A surface that sets exposed hydrophobic side chains beside a polar, charged loop poses a double problem: a binder must cover the first while supplying partners for any polar groups it takes out of water. Here that surface belongs to a Secretin/TonB short N-terminal domain-containing protein from Pseudoalteromonas sp. BSi20652, and the binder is a nanobody.

Target sequence: MYFFIGVSCLTTLPIAAKNINTFIYIPAGSLSDSLREVANAYAVSFSSNPSLINDKTTSILVGDHTLAQALDFLLRGSELTYEIQDNGFVIFQKK

Starting nanobody: QVQLQESGGGLVQAGGSLRLSCAASGNISEIYSMGWYRQAPGKEREFVAAIARTGRTVYADSVKGRFTISRDNAKNTVYLQMNSLKPEDTAVYYCASDSQDYWGQGTQVTVSS

Numbering is sequential along each chain, not by an antibody scheme. At the start, the binder's framework Phe47 and CDR2 cover target Phe23, Tyr25, Ile60 and Val62. CDR1 and CDR3 meet the target's Gly63–His65 loop, and CDR3 also reaches its Phe73 and Arg76.

All structures and effects of replacements come from computational prediction, not measurement. Each variant is built on and compared with the best design so far, called the reference.

## Variant 1: A50S and S99G

Predicted binding is much weaker with A50S in CDR2 and S99G in CDR3. Ala50 originally grazes target Phe23 and Val62, and Ser99 grazes target His65, Phe73 and Arg76. The variant cannot be placed reliably. Added polarity or a looser CDR3 could be responsible.

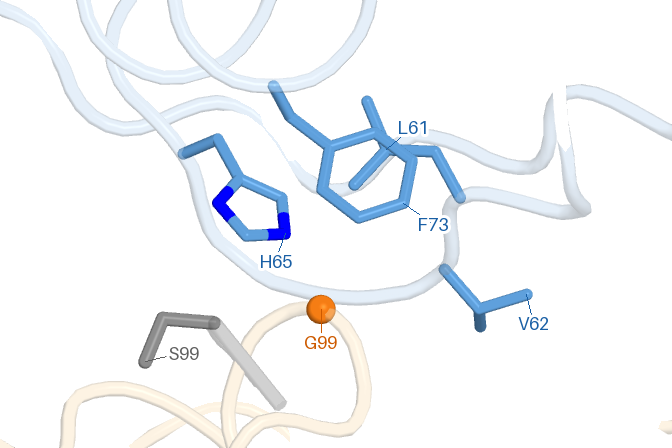
S99G near target Val62, His65 and Phe73, with the old side chain gray, the new orange and target residues blue. Dashes in these pictures mark polar contacts in a single prediction; the discussion ignores those that don't recur across predictions.

## Variant 2: T54S

T54S in CDR2 is expected to help, and this variant becomes the reference. Neither residue keeps a contact with the target, and binder Ser33 stops resting against target Phe23. The contacts do not explain the gain.

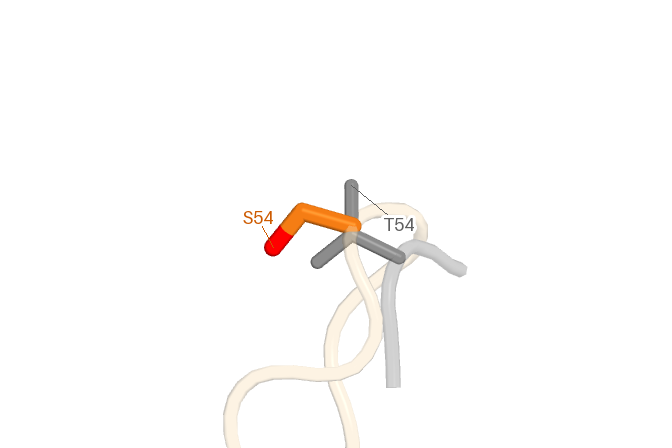
T54S, with no target residue near enough to draw.

## Variant 3: S33A and D98L

Together, S33A in CDR1 and D98L in CDR3 are expected to reduce affinity sharply. In the reference, Ser33 hydrogen-bonds to the backbone of target Asp64, while Asp98 lies against target Gly63 and bonds through its backbone to target His65. No dependable pose emerges, perhaps because two nonpolar replacements suit this polar loop poorly.

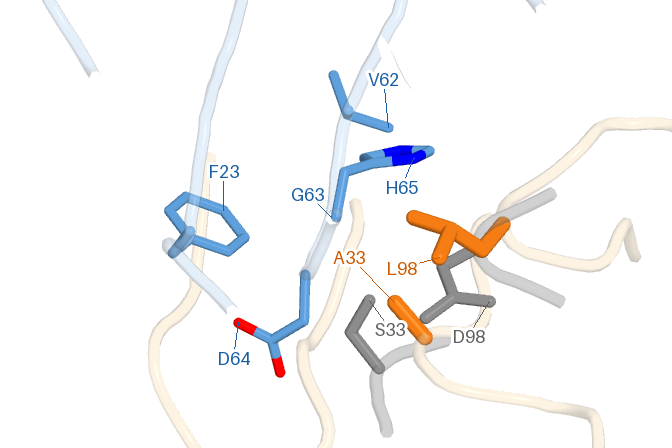
S33A and D98L beside target Phe23 and Val62 through His65.

## Variant 4: S33A

S33A alone is predicted to be harmful. Alanine touches target Val62 but loses the bond to the target's Asp64 backbone, and binder Asp98 loses its loop contacts too. The hydroxyl may help organize this part of the interface.

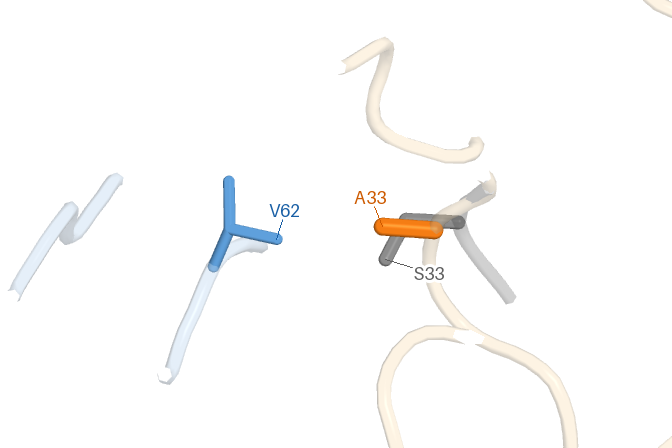
S33A near target Val62, with the old binder overlaid on the new pose.

## Variant 5: A52G

Predicted binding is stronger with A52G in CDR2, which is carried forward. Alanine presses against target Phe23, whereas glycine only brushes Phe23 and Asp64. Removing the methyl group may let CDR2 settle more comfortably.

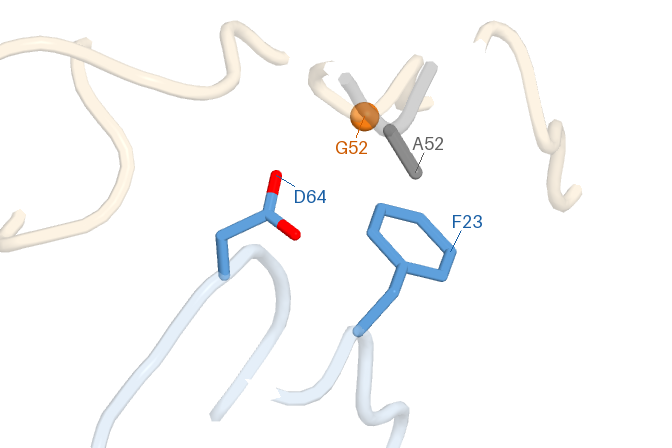
A52G beside target Phe23 and Asp64.

## Variant 6: V58L

V58L in CDR2 is expected to hurt badly. Like valine, leucine meets target Phe23 and Tyr25, but binder Phe47 loses its contact with Tyr25. The longer side chain may disturb the fit of the hydrophobic cluster.

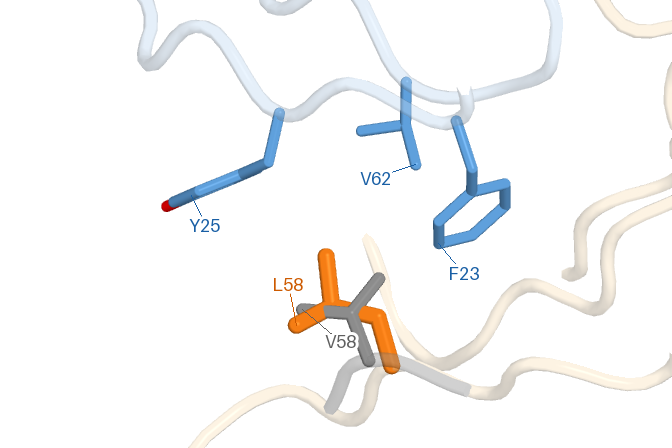
V58L with target Phe23, Tyr25 and Val62.

## Variant 7: V58I and S99A

Pairing V58I with S99A makes predicted binding much weaker. Isoleucine retains contact with target Phe23 and Tyr25. Ala99 lacks the backbone hydrogen bond that Ser99 now makes to target Arg76, and binder Gln100 leaves target Phe73. Either replacement could account for the loss.

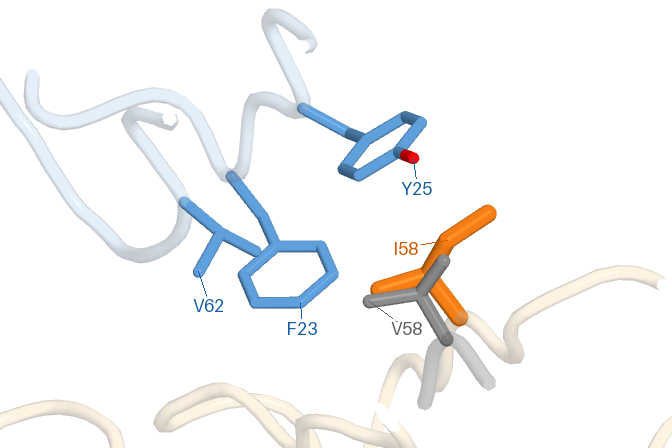
V58I with target Phe23, Tyr25 and Val62.

## Variant 8: R53T

R53T in CDR2 is predicted to be harmless but brings no gain, so the reference stands. Both residues bond to target Asp64 through their own backbone, which may explain the tolerance.

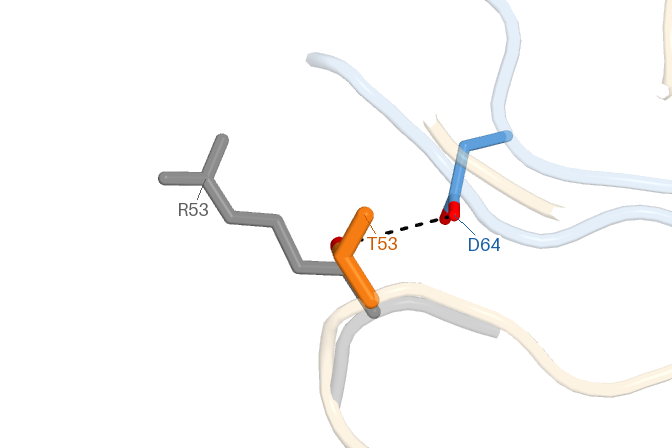
R53T beside target Asp64.

## Variant 9: Q100L and D101E

The CDR3 replacements Q100L and D101E are expected to reduce affinity. Leucine still covers target Phe73 but cannot reproduce glutamine's hydrogen bond to the target's Ile60 backbone. Glutamate, although equally charged, loses aspartate's salt bridge to target Arg76. Both losses plausibly contribute.

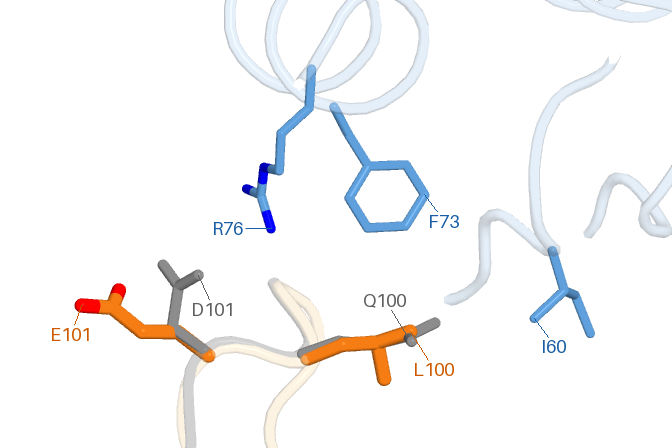
Q100L and D101E with target Ile60, Phe73 and Arg76.

## Variant 10: Y32N and R53T

Y32N in CDR1, combined with R53T, is expected to enhance affinity, and both enter the reference. Tyrosine rests against target Asn21 and Asp64; asparagine stays against Asp64 and hydrogen-bonds to its backbone and to target Gln69. Binder Thr53 and Asp98 each gain a bond to Asp64, while Ser33 loses one. Since R53T alone is neutral, the benefit probably requires Asn32, possibly in cooperation with Thr53.

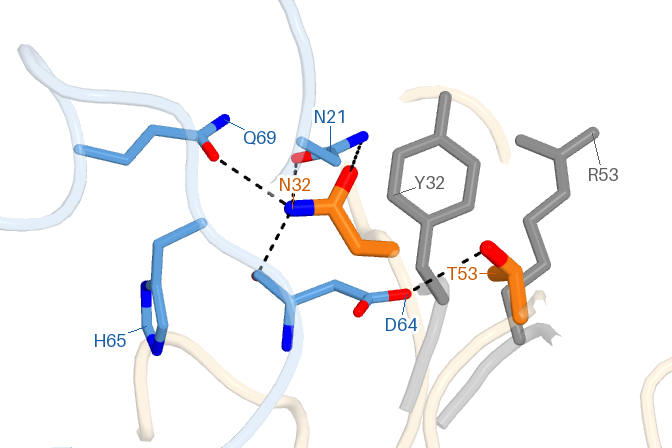
Y32N and R53T with target Asn21, Asp64, His65 and Gln69.

## Variant 11: M34I

M34I in CDR1 is predicted to be harmful. Neither side chain steadily touches the target, yet binder Ser33 regains its contacts with target Asp64 while Asp98 loses those with target Gly63 and Asp64. This suggests an indirect shift of the binding loops.

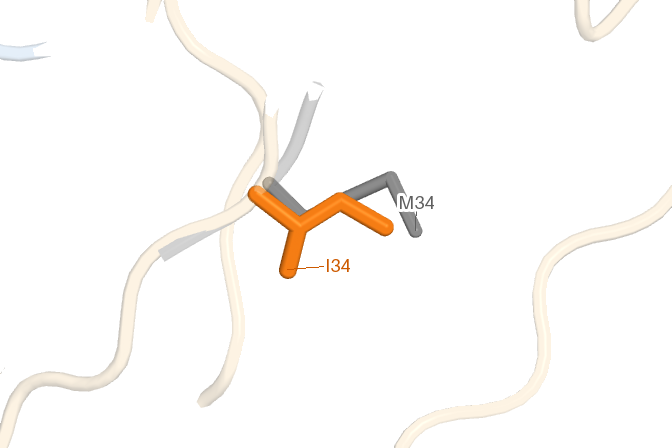
M34I, with no target residue within drawing range.

## Variant 12: G52I and R56L

Predicted binding falls steeply with G52I and R56L in CDR2. In the reference, Arg56 lies against target Phe23 and Gly52 skims it; the variant has no reliable placement. Crowding at position 52 would agree with the preference for glycine over alanine, but the replacements are not separated.

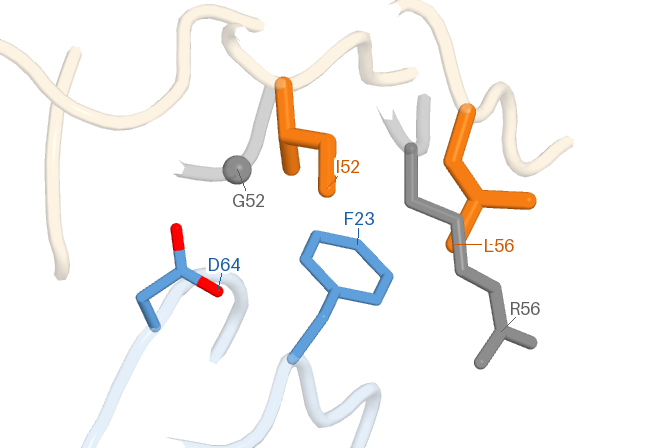
G52I and R56L near target Phe23 and Asp64.

## Variant 13: E30D

E30D in CDR1 leaves predicted binding essentially unchanged and is not kept. The charge is conserved, and neither residue makes a lasting target contact.

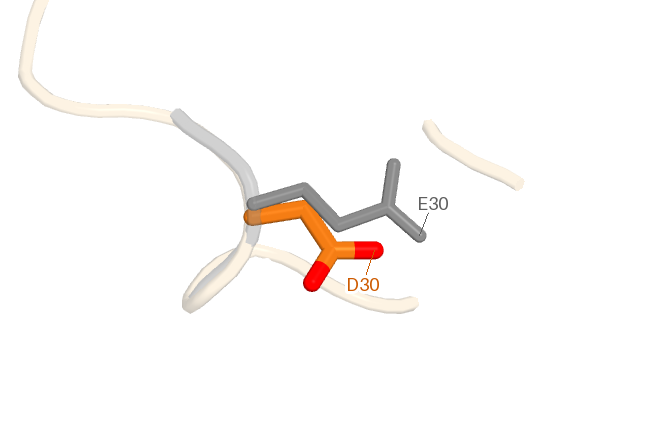
E30D, with no target residue close enough to show.

## Variant 14: S33A

On the present reference, S33A is expected to hurt severely. Ser33 has no stable target contact here, whereas alanine touches target Gly63 and Asp64. However, binder Asn32 loses its bonds to target Gln69 and the Asp64 backbone. Again, serine seems to support other residues' interactions.

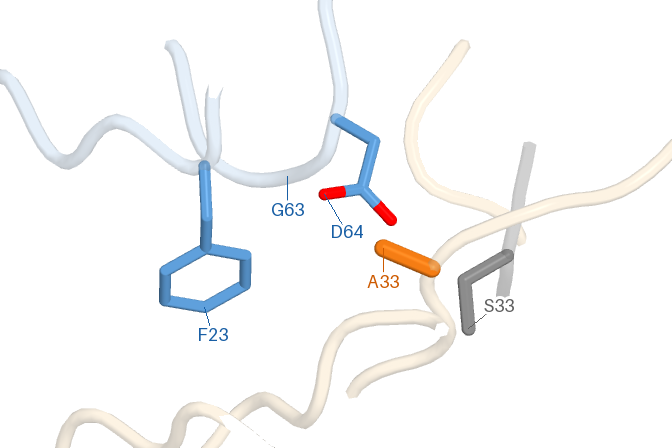
S33A with target Phe23, Gly63 and Asp64.

## Variant 15: G52H and D98Y

G52H with D98Y is predicted to be very harmful. Rings replace both Gly52, close to target Phe23, and Asp98, which bonds to the target's Asp64 backbone. No convincing complex results, possibly because one or both rings lack room.

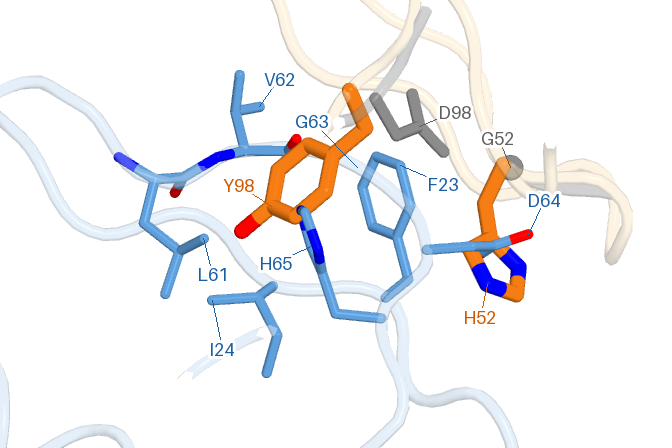
G52H and D98Y overlaid on the earlier pose, near target Phe23 and Leu61 through His65.

## Variant 16: E30D and N32R

Predicted binding is weaker with E30D and N32R. Position 30 stays out of contact and E30D alone is neutral, which points to arginine. It keeps asparagine's partners and adds target Asn21, but binder Thr53 and Asp98 each lose a bond to target Asp64. Its reach apparently comes at the expense of the surrounding network.

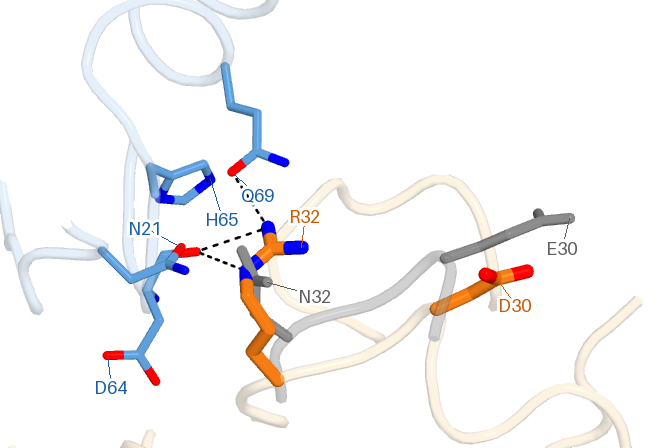
E30D and N32R with target Asn21, Asp64, His65 and Gln69.

## Variant 17: V58L

V58L, repeated on the newer reference, is expected to reduce affinity. Contacts with target Phe23 and Tyr25 persist, and binder Ala50 now presses on target Phe23 and Val62. These contacts do not explain the loss; valine's shape may simply fit better.

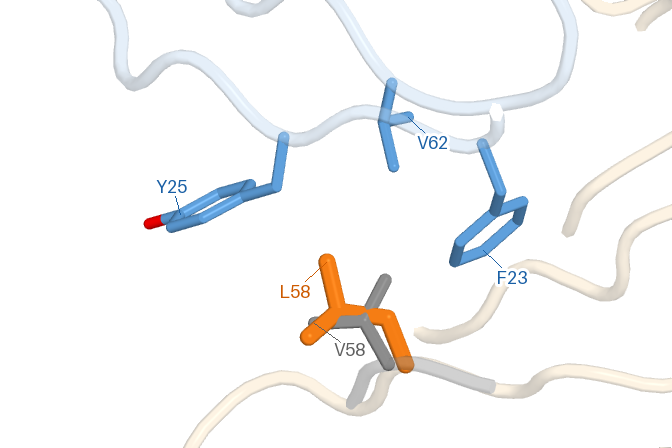
V58L beside target Phe23, Tyr25 and Val62.

## Variant 18: A50I and T53H

The CDR2 pair A50I and T53H is expected to hurt. Isoleucine engages target Phe23 and Val62 more fully than alanine, but histidine keeps only the backbone-mediated bond to target Asp64. Binder Asn32 and Asp98 also lose their hydrogen bonds, a cost that seems to outweigh the added packing.

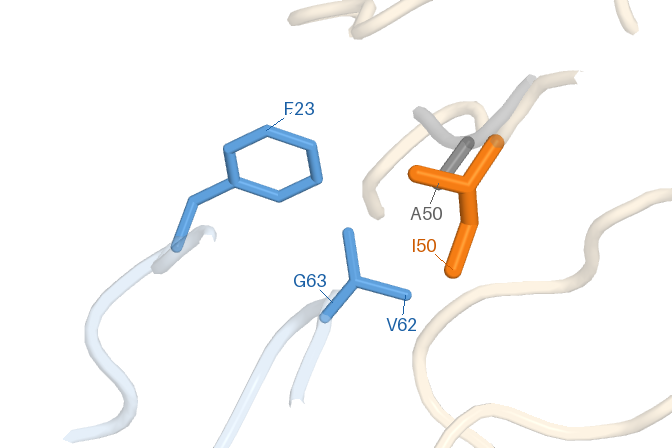
A50I with target Phe23, Val62 and Gly63.

## Variant 19: D98R

D98R weakens predicted binding. Arginine removes a negative charge beside target Asp64, keeps the bond to its backbone and adds one to target His65. However, binder Ser33 gains loop contacts and Asn32 loses its bond to target Gln69. Accommodating the larger residue may cost more than relieving the repulsion returns.

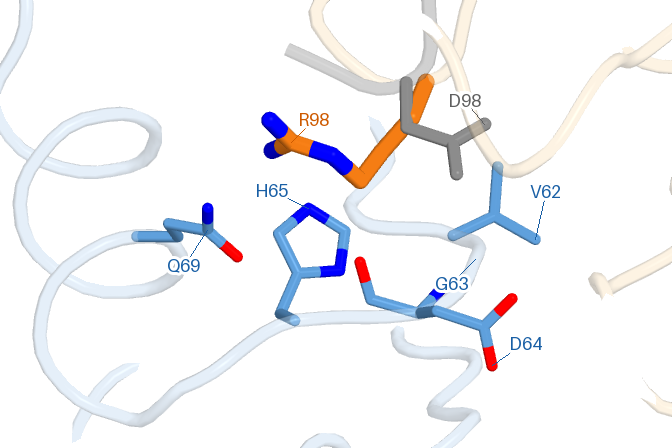
D98R with target Val62 through His65 and Gln69.

## The resulting design

The best design is variant 10, carrying Y32N, A52G, R53T and T54S. Its interface is modelled with confidence, and its predicted binding is much stronger than that of the starting nanobody.

Final sequence: QVQLQESGGGLVQAGGSLRLSCAASGNISEINSMGWYRQAPGKEREFVAAIGTSGRTVYADSVKGRFTISRDNAKNTVYLQMNSLKPEDTAVYYCASDSQDYWGQGTQVTVSS

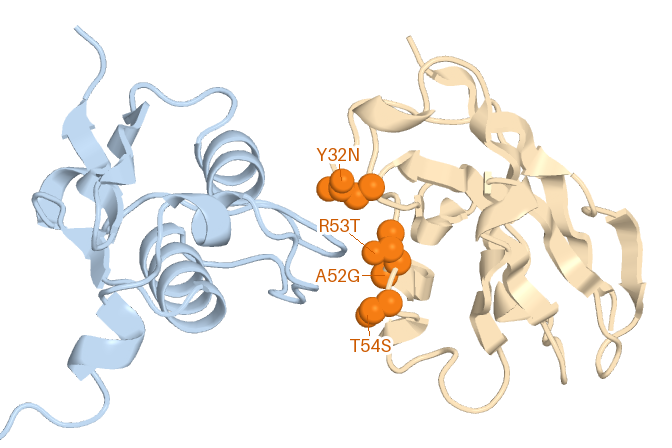
The final complex, with the target pale blue, the binder pale orange and side chains that differ from the start as orange spheres.

## What the predictions favor

Over the target's hydrophobic patch, the favored binder places aromatic Phe47 on Tyr25, Ile60 and Val62, compact Val58 on Phe23 and Tyr25, and Arg56 on Phe23. Nearby, the predictions prefer glycine at binder position 52 and serine at 54.

Around target Asp64 and Gln69, they favor short polar side chains: binder Asn32, Thr53 and Asp98, apparently supported by Ser33 and Met34. Further along CDR3, Gln100 covers target Phe73, while the Ser99 backbone and the short carboxylate side chain of Asp101 hold target Arg76. Phe47 is never varied, and binder positions 50, 56 and 99–101 change only in paired replacements, so their individual needs are less certain.

The predictions argue against removing the hydroxyl at binder position 33 and against added bulk at 32, 52, 58 or 98. On this surface, an extra contact tends not to pay when it costs neighboring residues their hydrogen bonds.